Client: What chemical problem does this site pose? The target is an H-NS-like C-terminal domain-containing protein from Cardiobacterium, and the binder is a 90-residue minibinder.

Target sequence: MSLEDLFNQVDNLNNDDFEALINHVDKQKKRRARDILAEAQRQASRFISSAEGGKPATQRTAMPPRYRNPHNHSQTWSGMGRQPQWFKENLEHGMSEHDMQI

Starting binder: GLRVYAEETKNYILFYFAINENGKWSFVMANKRPGEPFRFYYFDKDTKKIHRKKTLKEFEEFYKKNKSKFSPDERIAFENTIKFAKVLGA

Predicted complex (target, then binder):
Amino acid sequence: MSLEDLFNQVDNLNNDDFEALINHVDKQKKRRARDILAEAQRQASRFISSAEGGKPATQRTAMPPRYRNPHNHSQTWSGMGRQPQWFKENLEHGMSEHDMQI
Amino acid sequence: GLRVYAEETKNYILFYFAINENGKWSFVMANKRPGEPFRFYYFDKDTKKIHRKKTLKEFEEFYKKNKSKFSPDERIAFENTIKFAKVLGA
């Protein structure tokens, strides 16, 4: 079946079947995003193990940043350990945690 | 080394690569808030600047223009971030 044939079939769907198709496509998009993530996680783990001479980094290896100060983008925080002063100050001045997520 | 982190909630989508090379690190990221388009980010370990792109097209152009300057791990991060964003309709 060509894509043109498929598009013609989509054009002829009633509204209930069209909504069902939309929901199915949404589920497929989420599945494909998870597959991309899974492959990226395998690539990341493999490169870390190989690149460091066969020994994994200690658990003290810096975690990637999860938060960034909107007022100074060079200030970041992994979300682990004590909150930085800029993070606490932003919360006290009414900024939400979500507004500081990278 | 290359690390990847992802988060998907009703309020936030994040796809994020951290790249550490000789104690310096960079990152490549896409995120999305409800009702807003995806945004794209690259943190340059040498200049300490965050490059922000408002569209996937601008981010792809930035990558293609500068590809030769990126390390192999950074290229993996960019290419996977672009794939992730395309699949989710960026």

Consultant: The binder must cover a hydrophobic helix face while accommodating nearby charged and polar groups, which are costly to bury without partners. Every structure and binding outcome here comes from computation, not experiment.

Client: How does the first candidate, E7H/V87Y, fare?

Consultant: It is predicted to bind more weakly than the start, which remains the template, meaning the best design so far. Binder E7 in strand 1 forms a salt bridge with target R66, and V87 in helix 2 nestles among target K29, R32, A33 and I36. Lost charge or added bulk could matter, but the candidate has no reliable pose.

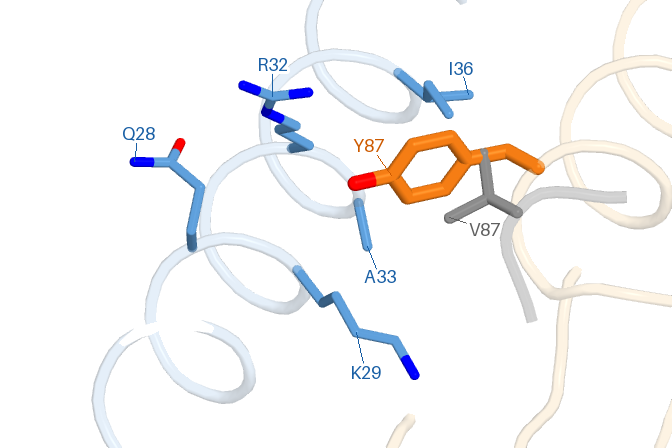
V87Y near target K29, R32, A33 and I36, with the old side chain gray, the new one orange and target residues blue. Each close-up shows one of several predicted models, with close polar atoms joined by dashes; a bond that most other predictions lack is treated as absent in the text.

Client: What about L2Y/F84H?

Consultant: The modelled interface deteriorates. Binder L2 in strand 1 rests on target A44, and F84 in helix 2 on target A33. More polar rings may suit these methyl groups poorly, though their placement is uncertain.

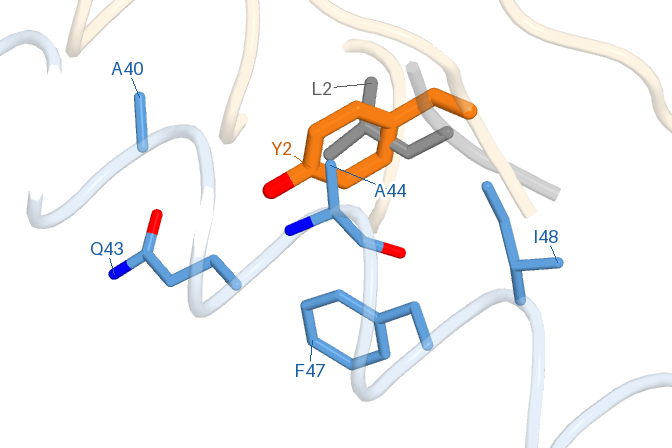
L2Y laid onto the earlier pose, near target A40, A44 and F47.

Client: And L2M/Y16S?

Consultant: Predicted binding is about the same, so the template stays. Methionine keeps binder position 2 hydrophobic. Serine removes a strand 2 ring that lies against target P64 and hydrogen-bonds to the P65 backbone. The pose is too uncertain to say what replaces those contacts.

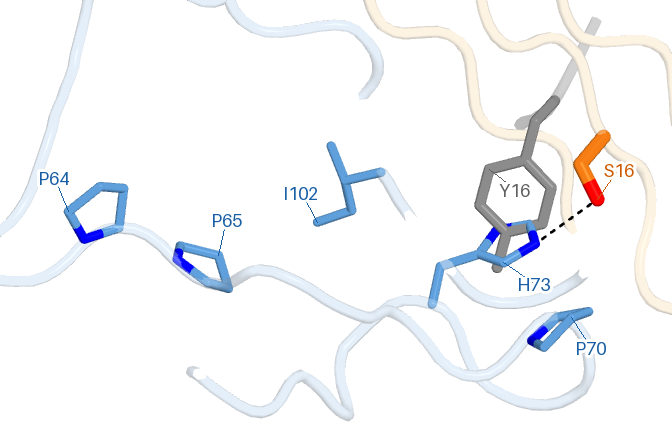
Y16S with target P64, P65 and H73.

Client: What does V4Q/Y5D do?

Consultant: This candidate is predicted to bind worse. In strand 1, binder V4 fits against target L37, A40 and Q41, while Y5 hydrogen-bonds to target R66. Glutamine may be too polar for that patch, but no dependable pose supports an explanation.

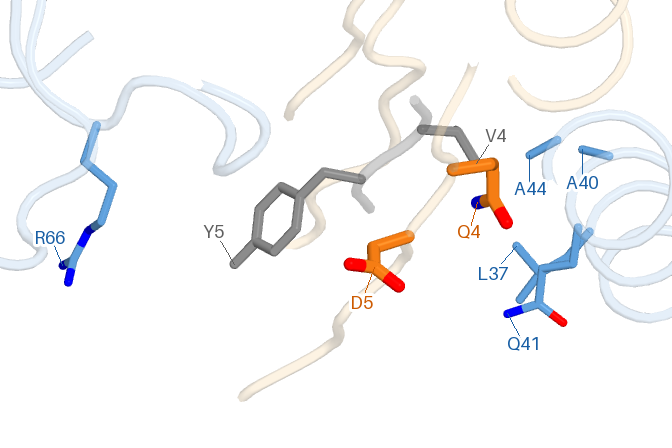
V4Q/Y5D with target L37, A40, Q41 and R66.

Client: How about R3Y/F84L?

Consultant: The modelled interface holds level, and neither change is kept. Binder Y3 in strand 1 engages target R46 and I48, where arginine only grazes A44 and I48. Binder L84 reaches beyond target A33 to I36 and L37. However, the pose moves and binder V4 and V87 lose some packing, perhaps cancelling the gains.

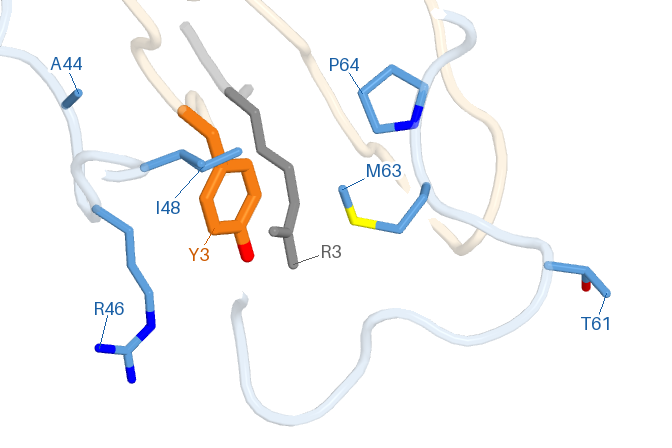
R3Y with target A44, R46 and I48.

Client: What happens with Y16S/D73Q?

Consultant: It is predicted to bind more tightly and becomes the template. Binder S16 trades tyrosine's contacts with target P64 and P65 for a hydrogen bond to H73. In helix 2, binder Q73 lies against target F47, which aspartate hardly reaches; a longer, neutral side chain plausibly suits that ring. The binder also resettles, bringing its L2 to target F47 and its Y5 to target R68. Since Y16S brings no gain alongside L2M, its companion seems to matter.

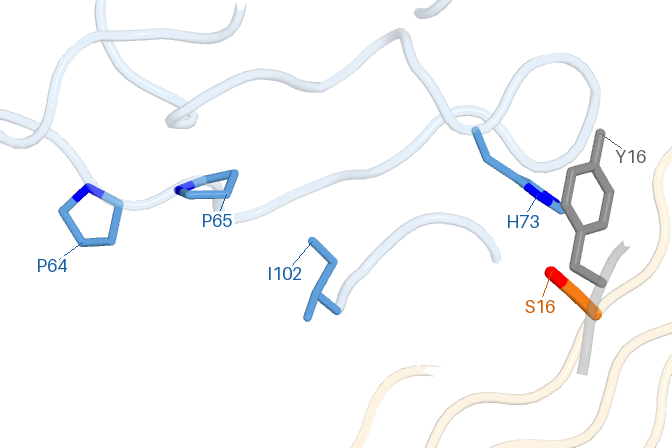
Y16S beside target P64, P65, H73 and I102.

Client: And L2E/F17N on that template?

Consultant: The candidate is predicted to bind more weakly. Binder L2 covers target A44 and F47, and F17 in strand 2 covers target A40. A carboxylate and an amide would probably shed water there for little return, although the new pose is unresolved.

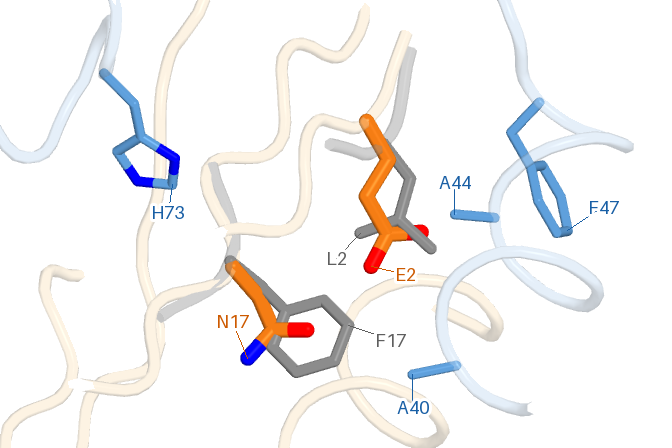
L2E/F17N laid onto the earlier pose, near target A40, A44 and F47.

Client: What comes of I19V/W25Y?

Consultant: Predicted binding hardly moves, and the template stands. Binder position 19 in strand 2 has no consistent target contact either way. In strand 3, binder Y25 keeps tryptophan's packing against target H71 and adds a hydrogen bond, but binder Y5 lets go of target R68.

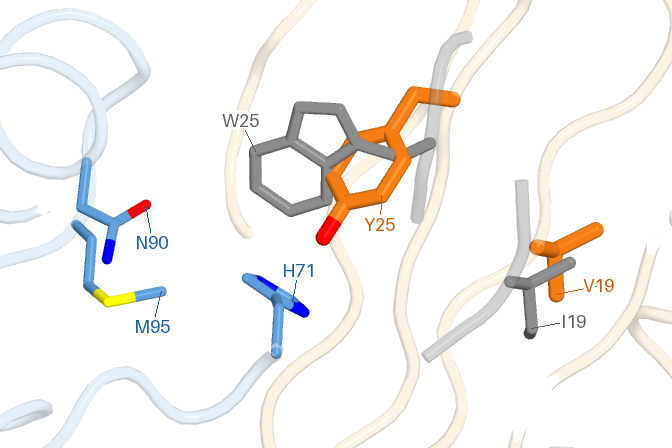
W25Y/I19V with target H71, N90 and M95.

Client: How does G1W/V87Y compare?

Consultant: The modelled interface deteriorates. At the tip of strand 1, binder W1 only skims the target, as glycine does. Binder Y87 retains target R32 and I36, but both it and binder L88 lose target A33. Both candidates carrying V87Y fare worse, suggesting that the ring fits poorly, though neither isolates it.

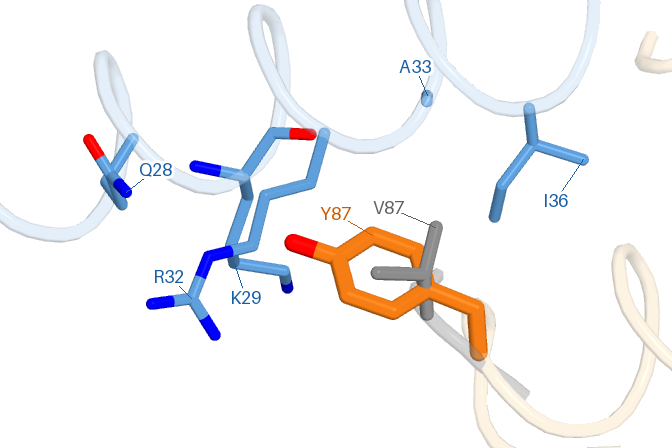
V87Y beside target R32, A33 and I36.

Client: What about I50L/P72E?

Consultant: This pair is predicted to bind better and is carried forward. Binder L50 in strand 5 meets target M95, a more natural partner for a hydrocarbon than isoleucine's neighbor, target D99. In helix 2, binder P72 has no lasting contact, whereas E72 forms a salt bridge with target R46 and leans on F47. Either change could account for the gain.

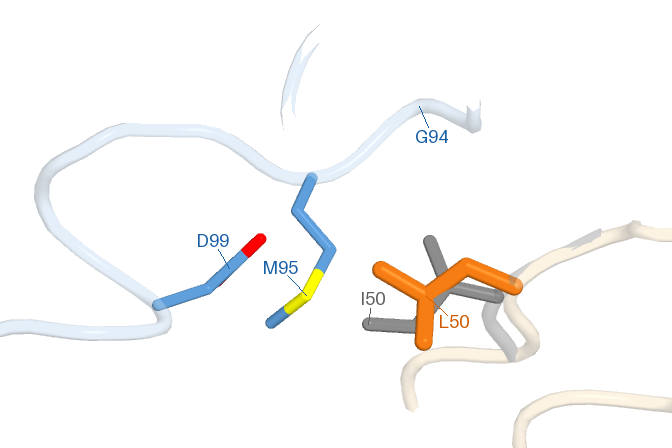
I50L with target G94, M95 and D99.

Client: And F17L/W25S?

Consultant: The modelled interface improves, giving a new template. Binder S25 still touches target H71 and adds a hydrogen bond, while binder N20 gains one to the H71 backbone. Binder L17 gives up target A40, and V4 loses target L37. The polar gains may outweigh the lost packing.

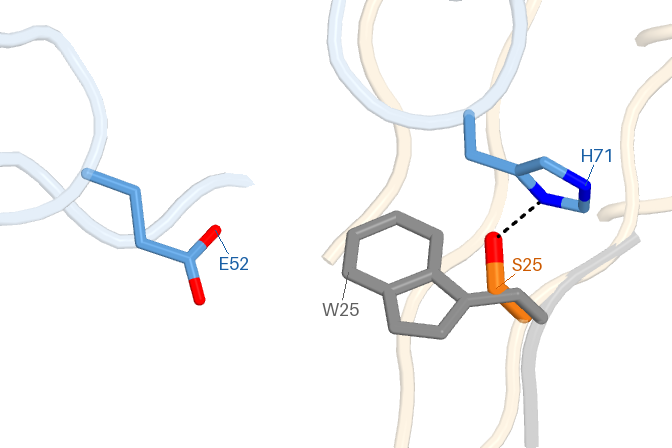
W25S with target E52 and H71.

Client: What does I76T/N80M do?

Consultant: It is predicted to bind worse. Both changes lie in binder helix 2. The smaller T76 keeps target Q43 but loses F47. Binder M80 spreads over target I36, E39 and A40 but lacks asparagine's hydrogen bond to Q43. The pose also moves, breaking polar links from binder Y5 and E7 to target R68.

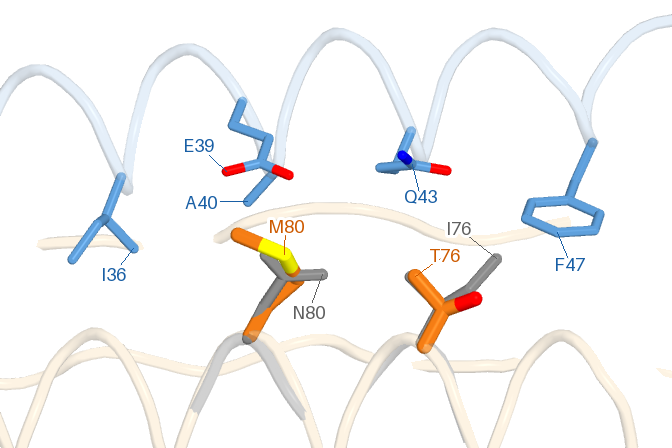
N80M/I76T near target A40, Q43 and F47, with the old binder laid onto the new pose.

Client: How does L17T/Y41H fare?

Consultant: Predicted binding is essentially unchanged, so it is not adopted. Binder T17, like leucine, merely brushes target H73. In strand 4, binder H41 reproduces tyrosine's packing and hydrogen bond with target D99, so one polar ring apparently can stand in for another.

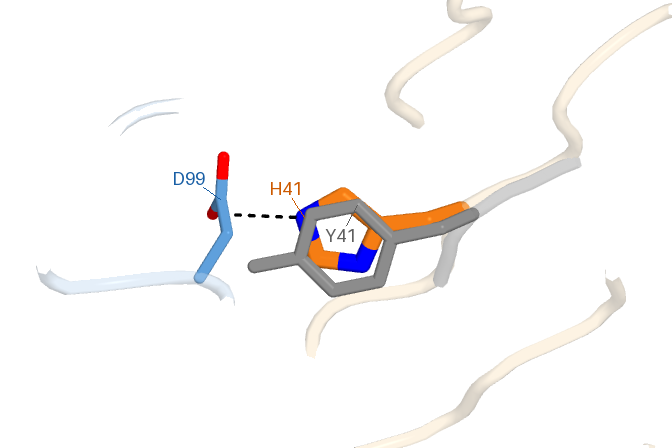
Y41H with target D99.

Client: And R33L/F43R?

Consultant: That candidate is predicted to bind more weakly. From a binder loop, R33 lies along target H98 and Q101 and hydrogen-bonds to their backbones, which leucine's side chain cannot do. Binder F43 in strand 4 sits against target H71 and H93. Neither replacement holds a stable contact, and the binder shifts, losing hydrogen bonds to target R68 and H73.

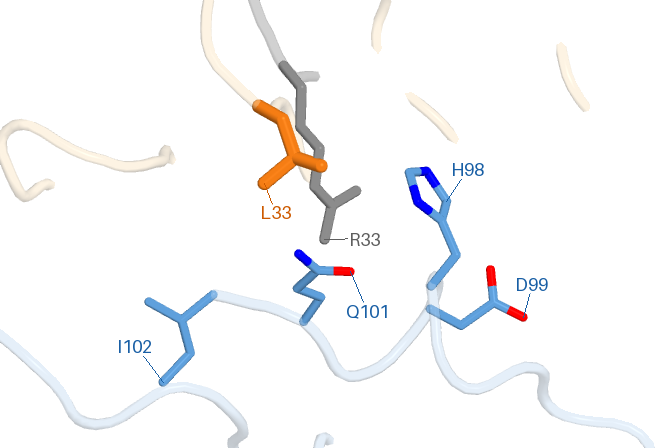
R33L with target H98, D99 and Q101.

Client: What happens with Y12F/L17F?

Consultant: It is predicted to bind more tightly and takes over as template. In strand 2, binder F12 keeps tyrosine's contact with target I102 without the hydroxyl. Binder F17 returns to target A40, and V4 regains target L37. Better hydrophobic coverage may outweigh the losses, which include binder E7's salt bridge to target R68 and N20's hydrogen bond to target H71.

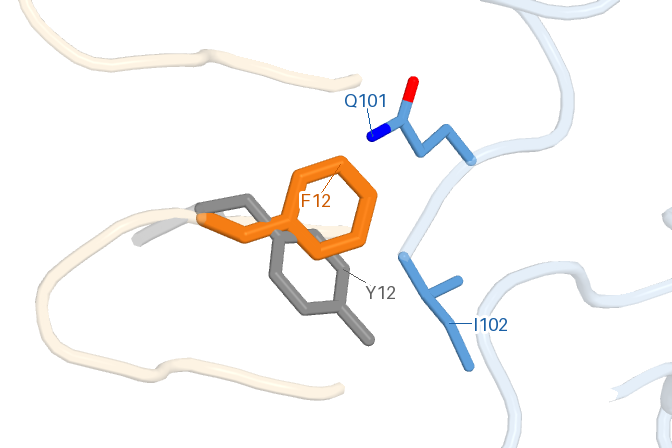
Y12F with target Q101 and I102.

Client: What about Y5Q/Y41K?

Consultant: It is predicted to bind far worse. Yet binder Q5 preserves tyrosine's contacts with target R68 and H73, and K41 exchanges a hydrogen bond with target D99 for a salt bridge. Binder R33 does lose its bonds to the target backbone, but the contacts do not explain so large a drop. Replacing rigid rings with flexible chains may contribute.

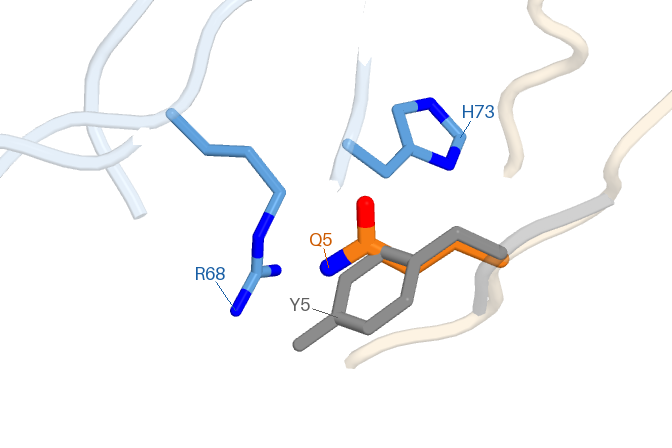
Y5Q with target R68 and H73.

Client: How does L2M/N80F compare?

Consultant: The modelled interface deteriorates. Binder M2 covers target A44 and F47 just as leucine does. Binder F80 touches target E39, A40 and Q43 but forfeits the Q43 hydrogen bond, and binder I76 slips off that same residue. This points toward position 80 without proving it.

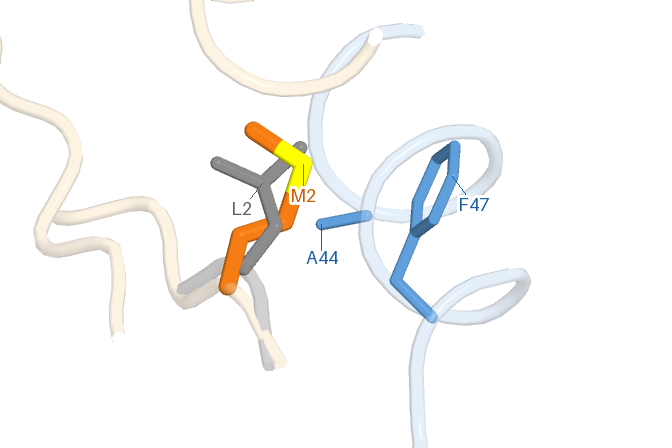
L2M near target A44 and F47, with the old binder laid onto the new pose.

Client: And F12L/N80L?

Consultant: Weaker binding is predicted. Binder L12 leaves target I102, while L80 contacts target E39 and A40 without bonding to Q43. The pose changes, carrying binder Y5 from target R68 and H73 to M63 and P64. Either lost anchor could be responsible.

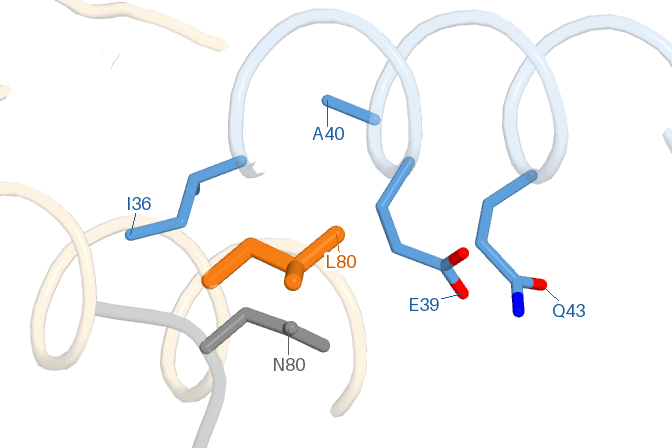
N80L with target E39, A40 and Q43.

Client: Which design comes out best overall?

Consultant: The template carrying Y12F/Y16S/W25S/I50L/P72E/D73Q. It is predicted to bind far better than the start, and its interface is modelled with confidence.

Final binder: GLRVYAEETKNFILFSFAINENGKSSFVMANKRPGEPFRFYYFDKDTKKLHRKKTLKEFEEFYKKNKSKFSEQERIAFENTIKFAKVLGA

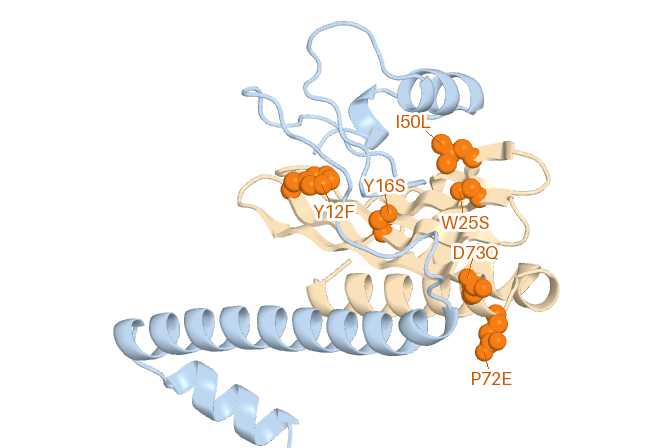
The final complex, with the target pale blue, the binder pale orange and side chains that differ from the start as orange spheres.

Client: So what does this target want from a binder?

Consultant: Along the target helix, the predictions favor hydrophobic coverage. Binder L2, V4, F15 and F17 cover the stretch from target L37 to F47, while binder F84, V87 and L88 gather around target A33. Binder E72, Q73 and I76 surround target F47, with E72 also pairing with target R46. Asparagine appears to suit binder position 80, since every hydrophobic replacement loses the bond to target Q43 and belongs to a candidate predicted to bind worse.

Against the target's loops, they favor small hydrogen-bonding residues, binder S16 and S25, facing target H73 and H71. Around these sit binder rings: Y5 at target R68, Y41 at target D99, F12 at target I102, and F27 and F43 at target H71. Binder L50 meets target M95, and R33 grips the target backbone.

The predictions discourage a polar or charged residue at binder position 2, glutamine at 4, tyrosine at 87, stripping the contacts of R33 and F43, and especially Y5Q/Y41K. Because the changes come in pairs, each single-position preference remains an inference.